Biochemist: What surface does this 65-residue minibinder cover on the Bacillus Group-Specific protein?

The target sequence is MNLVGIENLVLPEDAELAKSLRNKKENYIKNQFLLTRIASKKNVEGKTKEFYEACKEYEACGEKAKECDKQLKELIFKKKENDRVQHVVERMREVGIKEDVIQKVLYK

The starting binder is NSHIDLARELLEDAEESFRKSPKSDRPGGKRFAILLARLAIVVVGDRDPELRRELEAFLREVEND

Folding the sequences together gives this model.
């Protein structure tokens, strides 16, 4: 199983947001590659102002990609934490701890 | 006793989670350690006073860090 969809790494309610964030991140990174080619061409042509503007856009896309990645990592971490808690809750149920007691601790 | 066994397992898991918490890729490790210890206190109750004291001491240590 070498293929992992992002929806499997996040909680079900976060699946569409996670896919959107991954797509946005990928598009910003794609735009960065295009901007490196544009900047290289402007530099060779001696178009210093256009070169500078392409570099600025490159940096802006990079910052936006980092923000998407940060939000995506937060969703993945949220799922991991939820799964660990659910495993513990299942163990508590197996030894007979009542559900109302479990919920009081979880929502304190 | 299955309650005592589970509570001790949760304490061990909480200690491991706290030990790893300084790493940048594990930002919730301290918070998770606190949750596990609180769950362990519920599980053990009064069945093992020594283990309960260990759990309470662990909570004080983590919360003051």
């Amino acid at each position: 199983m070498n293929l992992v969809g992002i929806e499997n790494l996040v909680l079900p309610e976060d699946a569409e947001l996670a896919k959107s964030l991954r797509n946005k991140k990928e598009n910003y990174i794609k735009n960065q590659f295009l901007l490196t080619r544009i900047a290289s061409k402007k530099n060779v042509e001696g178009k210093t102002k256009e070169f500078y503007e392409a570099c600025k856009e490159y940096e802006a896309c990079g910052e936006k990609a980092k923000e998407c990645d940060k939000q995506l990592k937060e969703l993945i971490f949220k799922k991991k934490e939820n799964d660990r808690v659910q495993h513990v809750v299942e163990r508590m149920r197996e030894v007979g701890i009542k559900e109302d007691v479990i919920q009081k601790v979880l929502y304190k | 006793n299955s309650h005592i066994d589970l509570a001790r397992e949760l304490l061990e898991d909480a200690e491991e989670s706290f030990r790893k918490s300084p790493k940048s890729d594990r930002p919730g490790g301290k918070r998770f350690a606190i949750l596990l210890a609180r769950l362990a206190i519920v599980v053990v109750g009064d069945r093992d006073p020594e283990l309960r004291r260990e759990l309470e001491a662990f909570l004080r240590e983590v919360e003051n860090d």

Structural biologist: It covers a largely helical patch, where the target's hydrophobic Val85, Val88, Met92, Val95 and Val105 lie beside charged Glu81, Arg84 and Arg91. All structures and binding outcomes here are computed predictions, not measurements.

Biochemist: The first step is F32L, where the binder's Phe32 rests against the target's Arg84 and Val85. Is it predicted to strengthen binding?

Structural biologist: Yes, likely, so this becomes the parent, the design later mutations build on. Leu32 meets the target's Glu81 and Arg84, while binder Leu35 reaches Val85 and binder Asp13 forms a salt bridge with Arg84. In these surroundings, the smaller side chain may let its neighbours settle closer.

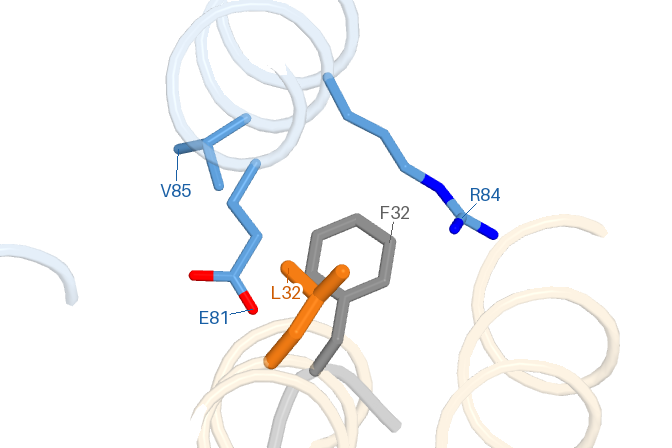
F32L beside Glu81, Arg84 and Val85, with the old side chain gray, the new one orange and target residues blue. In every panel, a dashed line is a polar contact in that particular model; the text goes by what most predictions agree on, which may be fewer bonds.

Biochemist: Binder Leu10, in the first helix, touches the target's Val88. How does L10I alter recognition?

Structural biologist: Predicted recognition improves, and the mutation is kept. Ile10 still touches Val88, and binder Leu6 regains a contact with target Val95 lost in the first step. Isoleucine branches nearer the backbone, which may adjust the fit while staying hydrophobic.

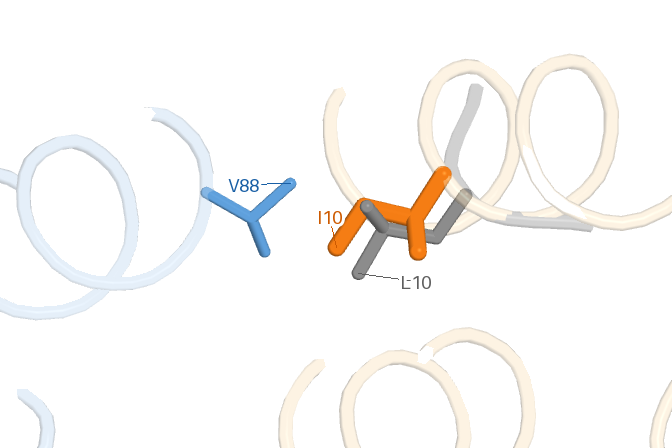
L10I beside target Val88.

Biochemist: Characterise the effect of L6P/S17A/G28N. Binder Leu6 lies against the target's Arg91, Met92 and Val95, while Ser17 and Gly28 only graze the target.

Structural biologist: Strongly unfavourable in the prediction, with no reliable placement of the binder. Proline could disrupt the first helix, though its share cannot be separated from the others.

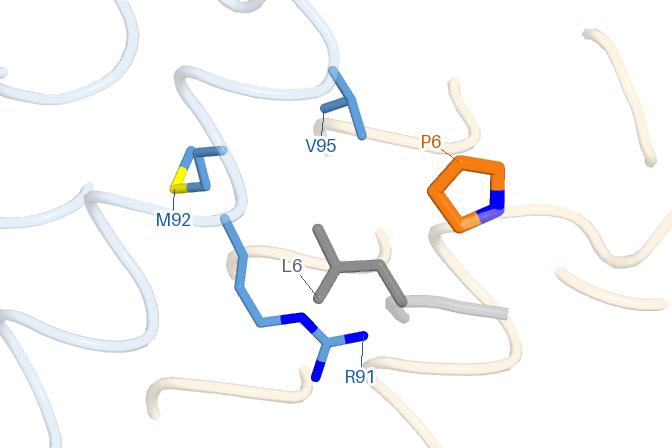
L6P with target Arg91, Met92 and Val95.

Biochemist: Binder Ile10 touches target Val88, Asp13 has a backbone hydrogen bond with Arg84, and Leu35 contacts Val85, Val105 and Leu106. Does I10F/D13Q/L35W leave binding unchanged?

Structural biologist: No, predicted binding drops sharply, and the model finds no convincing complex. Two bulky rings may overcrowd the interface, but the change at Asp13 could also matter.

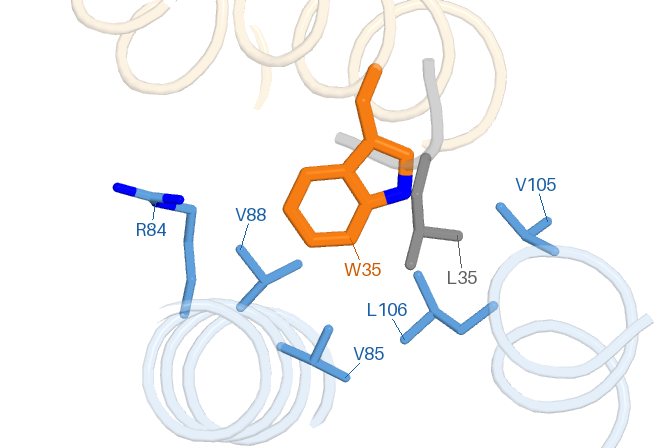
L35W with target Arg84, Val85, Val88, Val105 and Leu106.

Biochemist: L6A/D13L/L32F replaces the binder's contacts around target Met92, Arg84 and Glu81 respectively. Is it predicted to strengthen binding?

Structural biologist: No, binding is expected to weaken greatly, and the new contacts are uncertain. Alanine offers less hydrophobic surface and leucine removes a charge near Arg84, but no single mutation can be blamed.

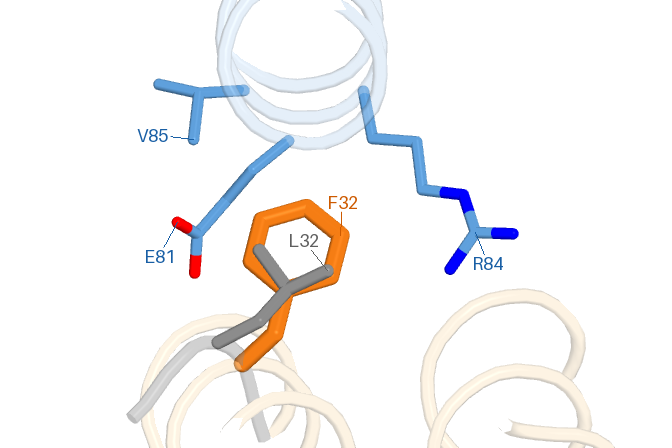
L32F with target Glu81, Arg84 and Val85.

Biochemist: Binder Gly28, in the second helix, skims the target's Phe77 and Glu81. What does G28M do to recognition?

Structural biologist: Modelled recognition is about the same, so the parent stays. Met28 leans on Phe77, but that contact may be too peripheral to help.

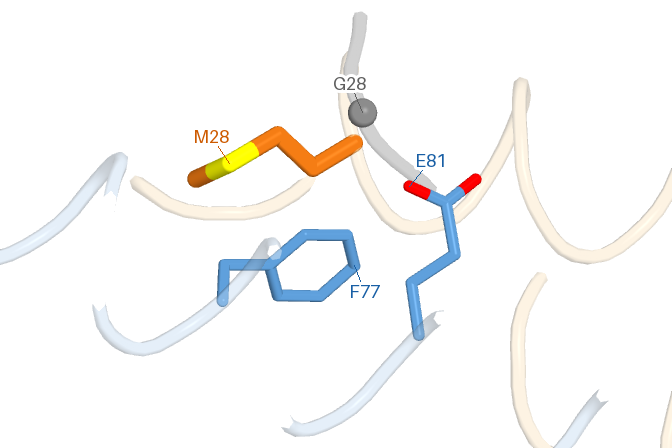
G28M near target Phe77 and Glu81.

Biochemist: Binder Val43 sits against the target's Met92 and Ile97. How would you characterise V43I?

Structural biologist: Very unfavourable for predicted binding. Ile43 keeps both partners, but binder Leu6 loses target Met92 and binder Val42 loses target Val101. One extra carbon may wedge a snug interface apart.

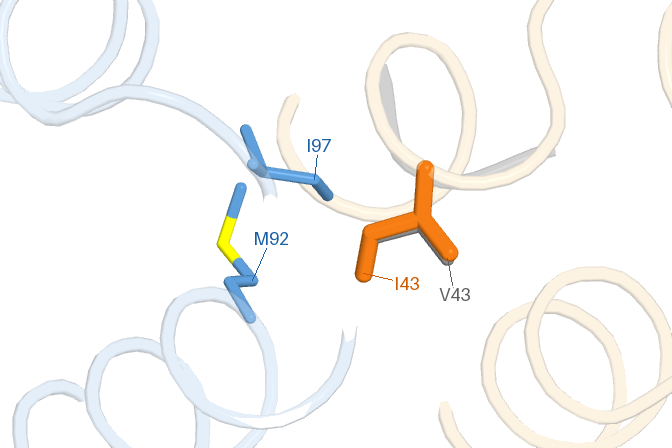
V43I beside target Met92 and Ile97.

Biochemist: Does S17A/L39Q/E54R leave binding as it is? Binder Leu39 contacts the target's Val88, Met92 and Val105; Ser17 brushes Arg84, and Glu54, in the third helix, has no lasting target contact.

Structural biologist: No, computed binding falls steeply, with no dependable binding mode. A polar amide on that hydrophobic patch is a plausible cause, though this step doesn't isolate it.

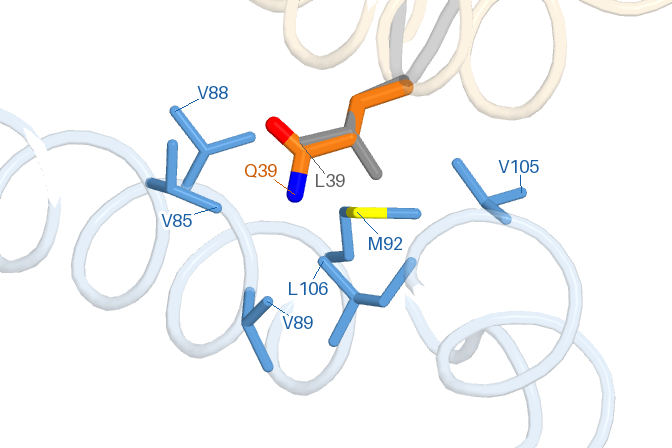
L39Q among target residues including Val88, Met92 and Val105.

Biochemist: Binder Leu35 spans the target's Val85, Val105 and Leu106. Is L35H expected to tighten binding?

Structural biologist: No, it is predicted to weaken it. His35 hardly reaches Val85, and binder Val42 loses target Val101. A flat, polar ring seems a poor match for these aliphatic side chains.

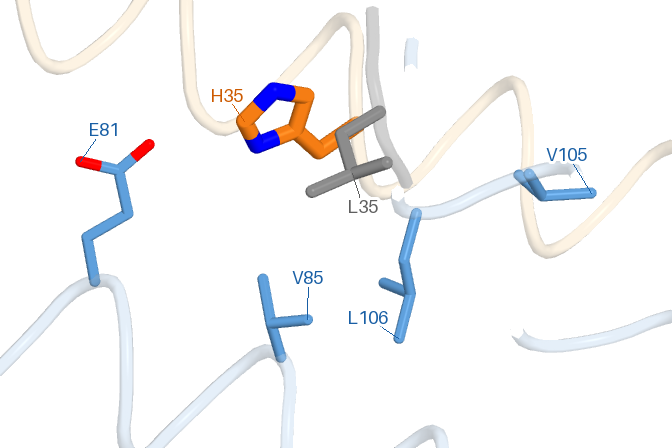
L35H with target Glu81, Val85, Val105 and Leu106.

Biochemist: How does L6V/E9I/L35E affect recognition? It changes two hydrophobic binder contacts, Leu6 and Leu35, plus Glu9, which forms a salt bridge with target Arg91.

Structural biologist: Recognition is predicted to worsen greatly, and no trustworthy arrangement emerges. The shorter residue 6, the missing salt bridge and a charge facing hydrophobic residues could each contribute.

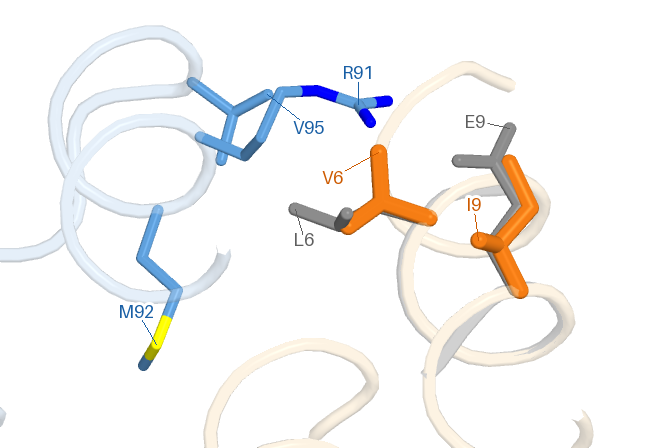
L6V/E9I laid onto the parent's pose, with target Arg91, Met92 and Val95.

Biochemist: Binder Gly29 makes only glancing contact with the target's Phe77 and Glu81. What is the effect of G29R?

Structural biologist: Neutral: expected binding is essentially unaltered, and the mutation is not kept. Arg29 merely brushes Phe77 and forms no salt bridge, which may be why it adds nothing.

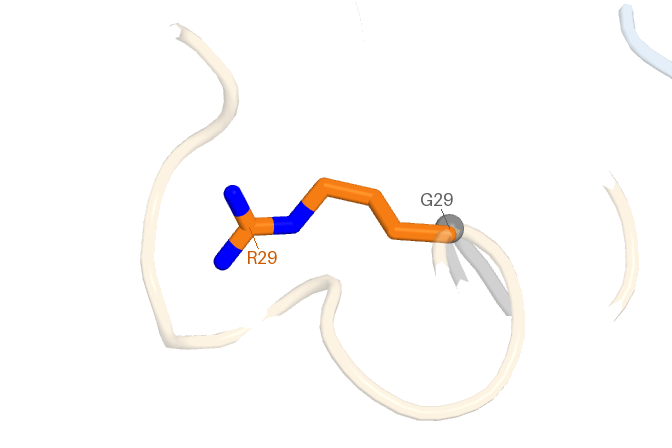
G29R, with no target residue close enough to be drawn.

Biochemist: In the binder, loop residue Asp25 grazes target Phe77, Leu32 touches Glu81 and Arg84, and Leu36 touches Val88. Is binding unchanged by D25N/L32F/L36F?

Structural biologist: No, predicted binding rises substantially, making this the parent. Asn25 meets the target's Glu74; Phe32 contacts Phe77, Glu81, Asn82 and Val85; and Phe36 covers Arg84, Val85 and Val88. Binder Glu16 also gains a salt bridge with Arg84. The rings may fill this surface together, which could explain why leucine is preferred at 32 in the first step, where Phe36 is absent, but none of the three mutations can take the credit alone.

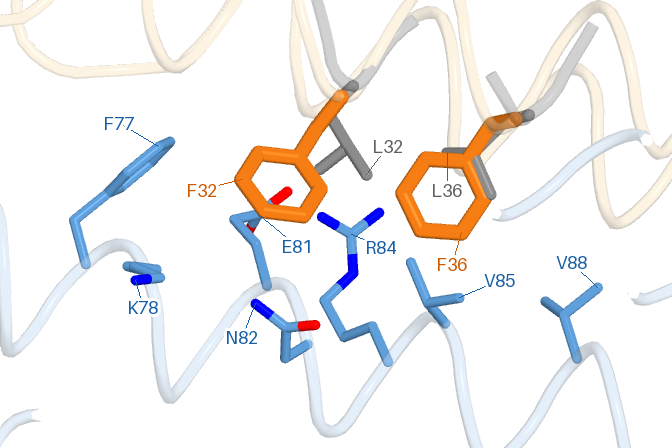
L32F/L36F with target residues including Phe77, Glu81, Arg84, Val85 and Val88.

Biochemist: Binder Asp13 now has a salt bridge and a backbone hydrogen bond with target Arg84. Is D13H expected to strengthen binding?

Structural biologist: No, it is probably neutral, so Asp13 stays. His13 keeps the backbone bond, adds another hydrogen bond to Arg84 and touches target Val88, perhaps offsetting the lost charge pair.

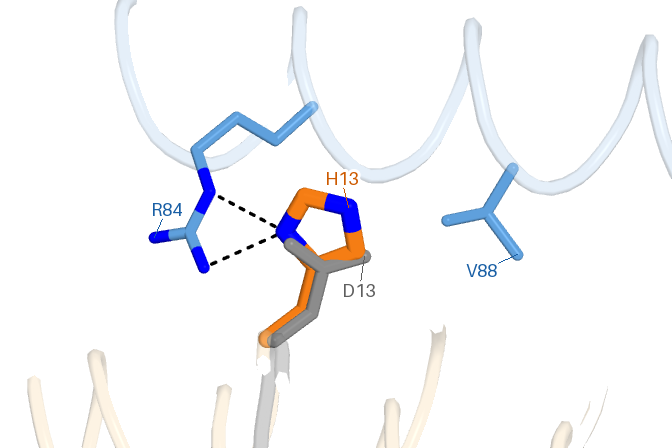
D13H beside target Arg84 and Val88.

Biochemist: Binder Ser2 and Gly29 skim target Val95 and Phe77 respectively, and Leu35 still spans Val85, Val105 and Leu106. How does S2D/G29E/L35E alter recognition?

Structural biologist: Modelled recognition is much worse, leaving the binder's position unresolved. Burying glutamate at 35 would be costly, consistent with the histidine result, although two other acids arrive with it.

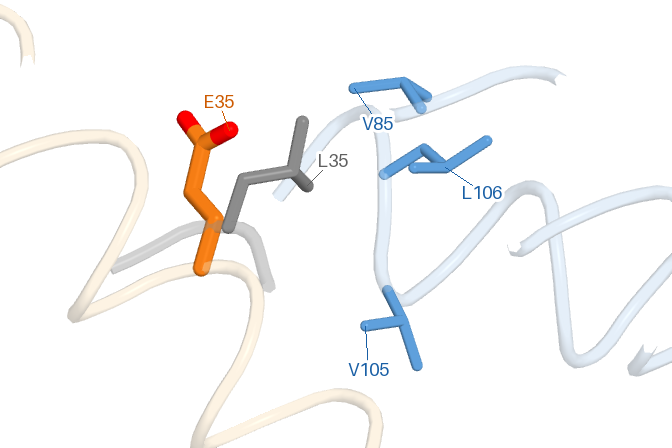
L35E with target Val85, Val105 and Leu106.

Biochemist: Characterise L39Q alone. In this parent, binder Leu39 lies against the target's Met92 and Val105.

Structural biologist: Unfavourable: predicted binding suffers badly. Gln39 keeps both neighbours and adds target Val88, while binder Leu6 loses Met92. Touching is evidently not enough; the amide probably gives up water without finding hydrogen-bond partners.

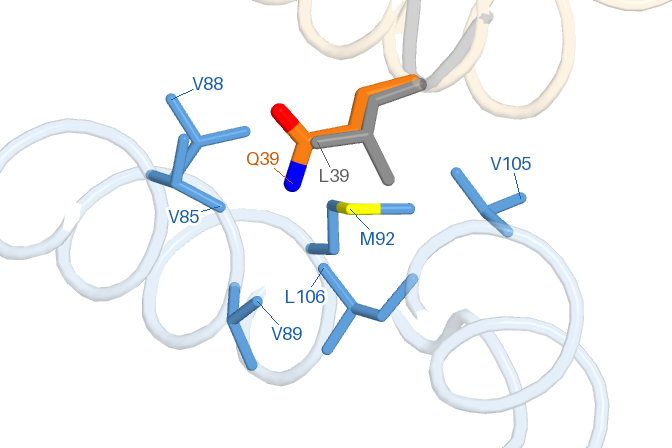
L39Q with target residues including Val88, Met92 and Val105.

Biochemist: Binder His3 rests on target Val95 and hydrogen-bonds to its backbone. Does H3V leave binding unchanged?

Structural biologist: Yes, about unchanged in the prediction, and the parent stands. Val3 scarcely reaches Val95, but binder Val42 and Val43 pick up target Ile97, which may compensate.

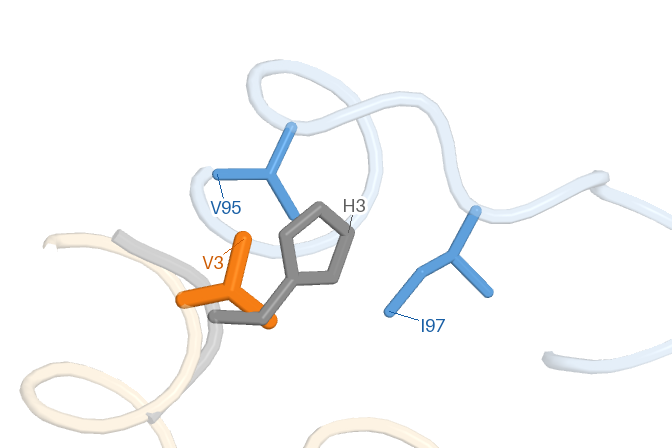
H3V with target Val95 and Ile97.

Biochemist: Binder Leu6 still nestles among the target's Arg91, Met92 and Val95. Is L6Q predicted to strengthen binding?

Structural biologist: No, modelled binding weakens severely. The complex is too uncertain to read contacts from, but glutamine presumably cannot replace leucine's hydrophobic packing there.

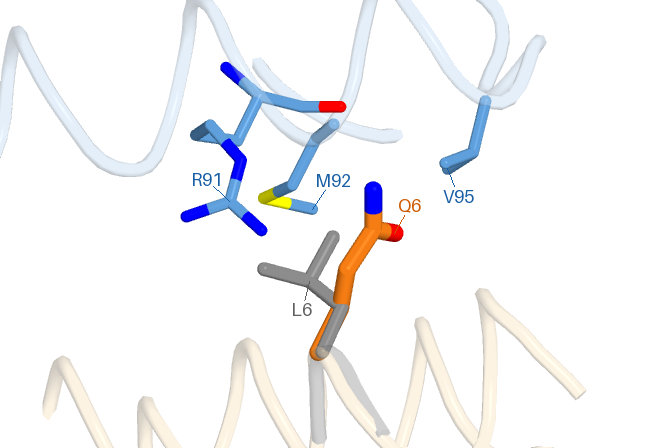
L6Q laid onto the parent's pose, with target Arg91, Met92 and Val95.

Biochemist: Which design ranks best overall?

Structural biologist: The one carrying L10I/D25N/L36F, with position 32 back to phenylalanine. Its predicted binding is far better than the starting binder's, and its interface is modelled with confidence.

Its sequence is NSHIDLAREILEDAEESFRKSPKSNRPGGKRFAILFARLAIVVVGDRDPELRRELEAFLREVEND

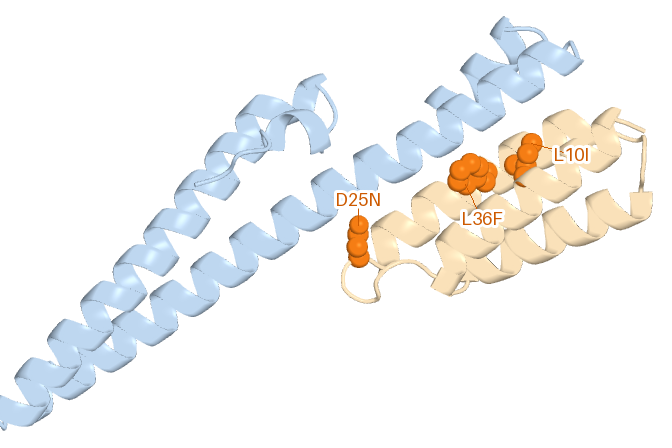
The final complex, with the target pale blue, the binder pale orange and the L10I/D25N/L36F side chains as orange spheres.

Biochemist: So what does this target want from a binder?

Structural biologist: The predictions favour a closely fitted hydrophobic face over the target's valines and Met92. On the binder, that means leucine at 6, 35 and 39, isoleucine over leucine at 10, and valine over isoleucine at 43. Phe32 and Phe36 are favoured as a set with Asn25, covering the target from Glu74 to Val88.

Around that core, the best model pairs binder Glu9 with target Arg91, and Asp13 and Glu16 with Arg84, though histidine serves about as well at 13. The single mutations at binder positions 3, 28 and 29 make little predicted difference. What the predictions disfavour is a polar side chain at 6, 35 or 39, or extra bulk at 43, even where the new residue still touches the same partners.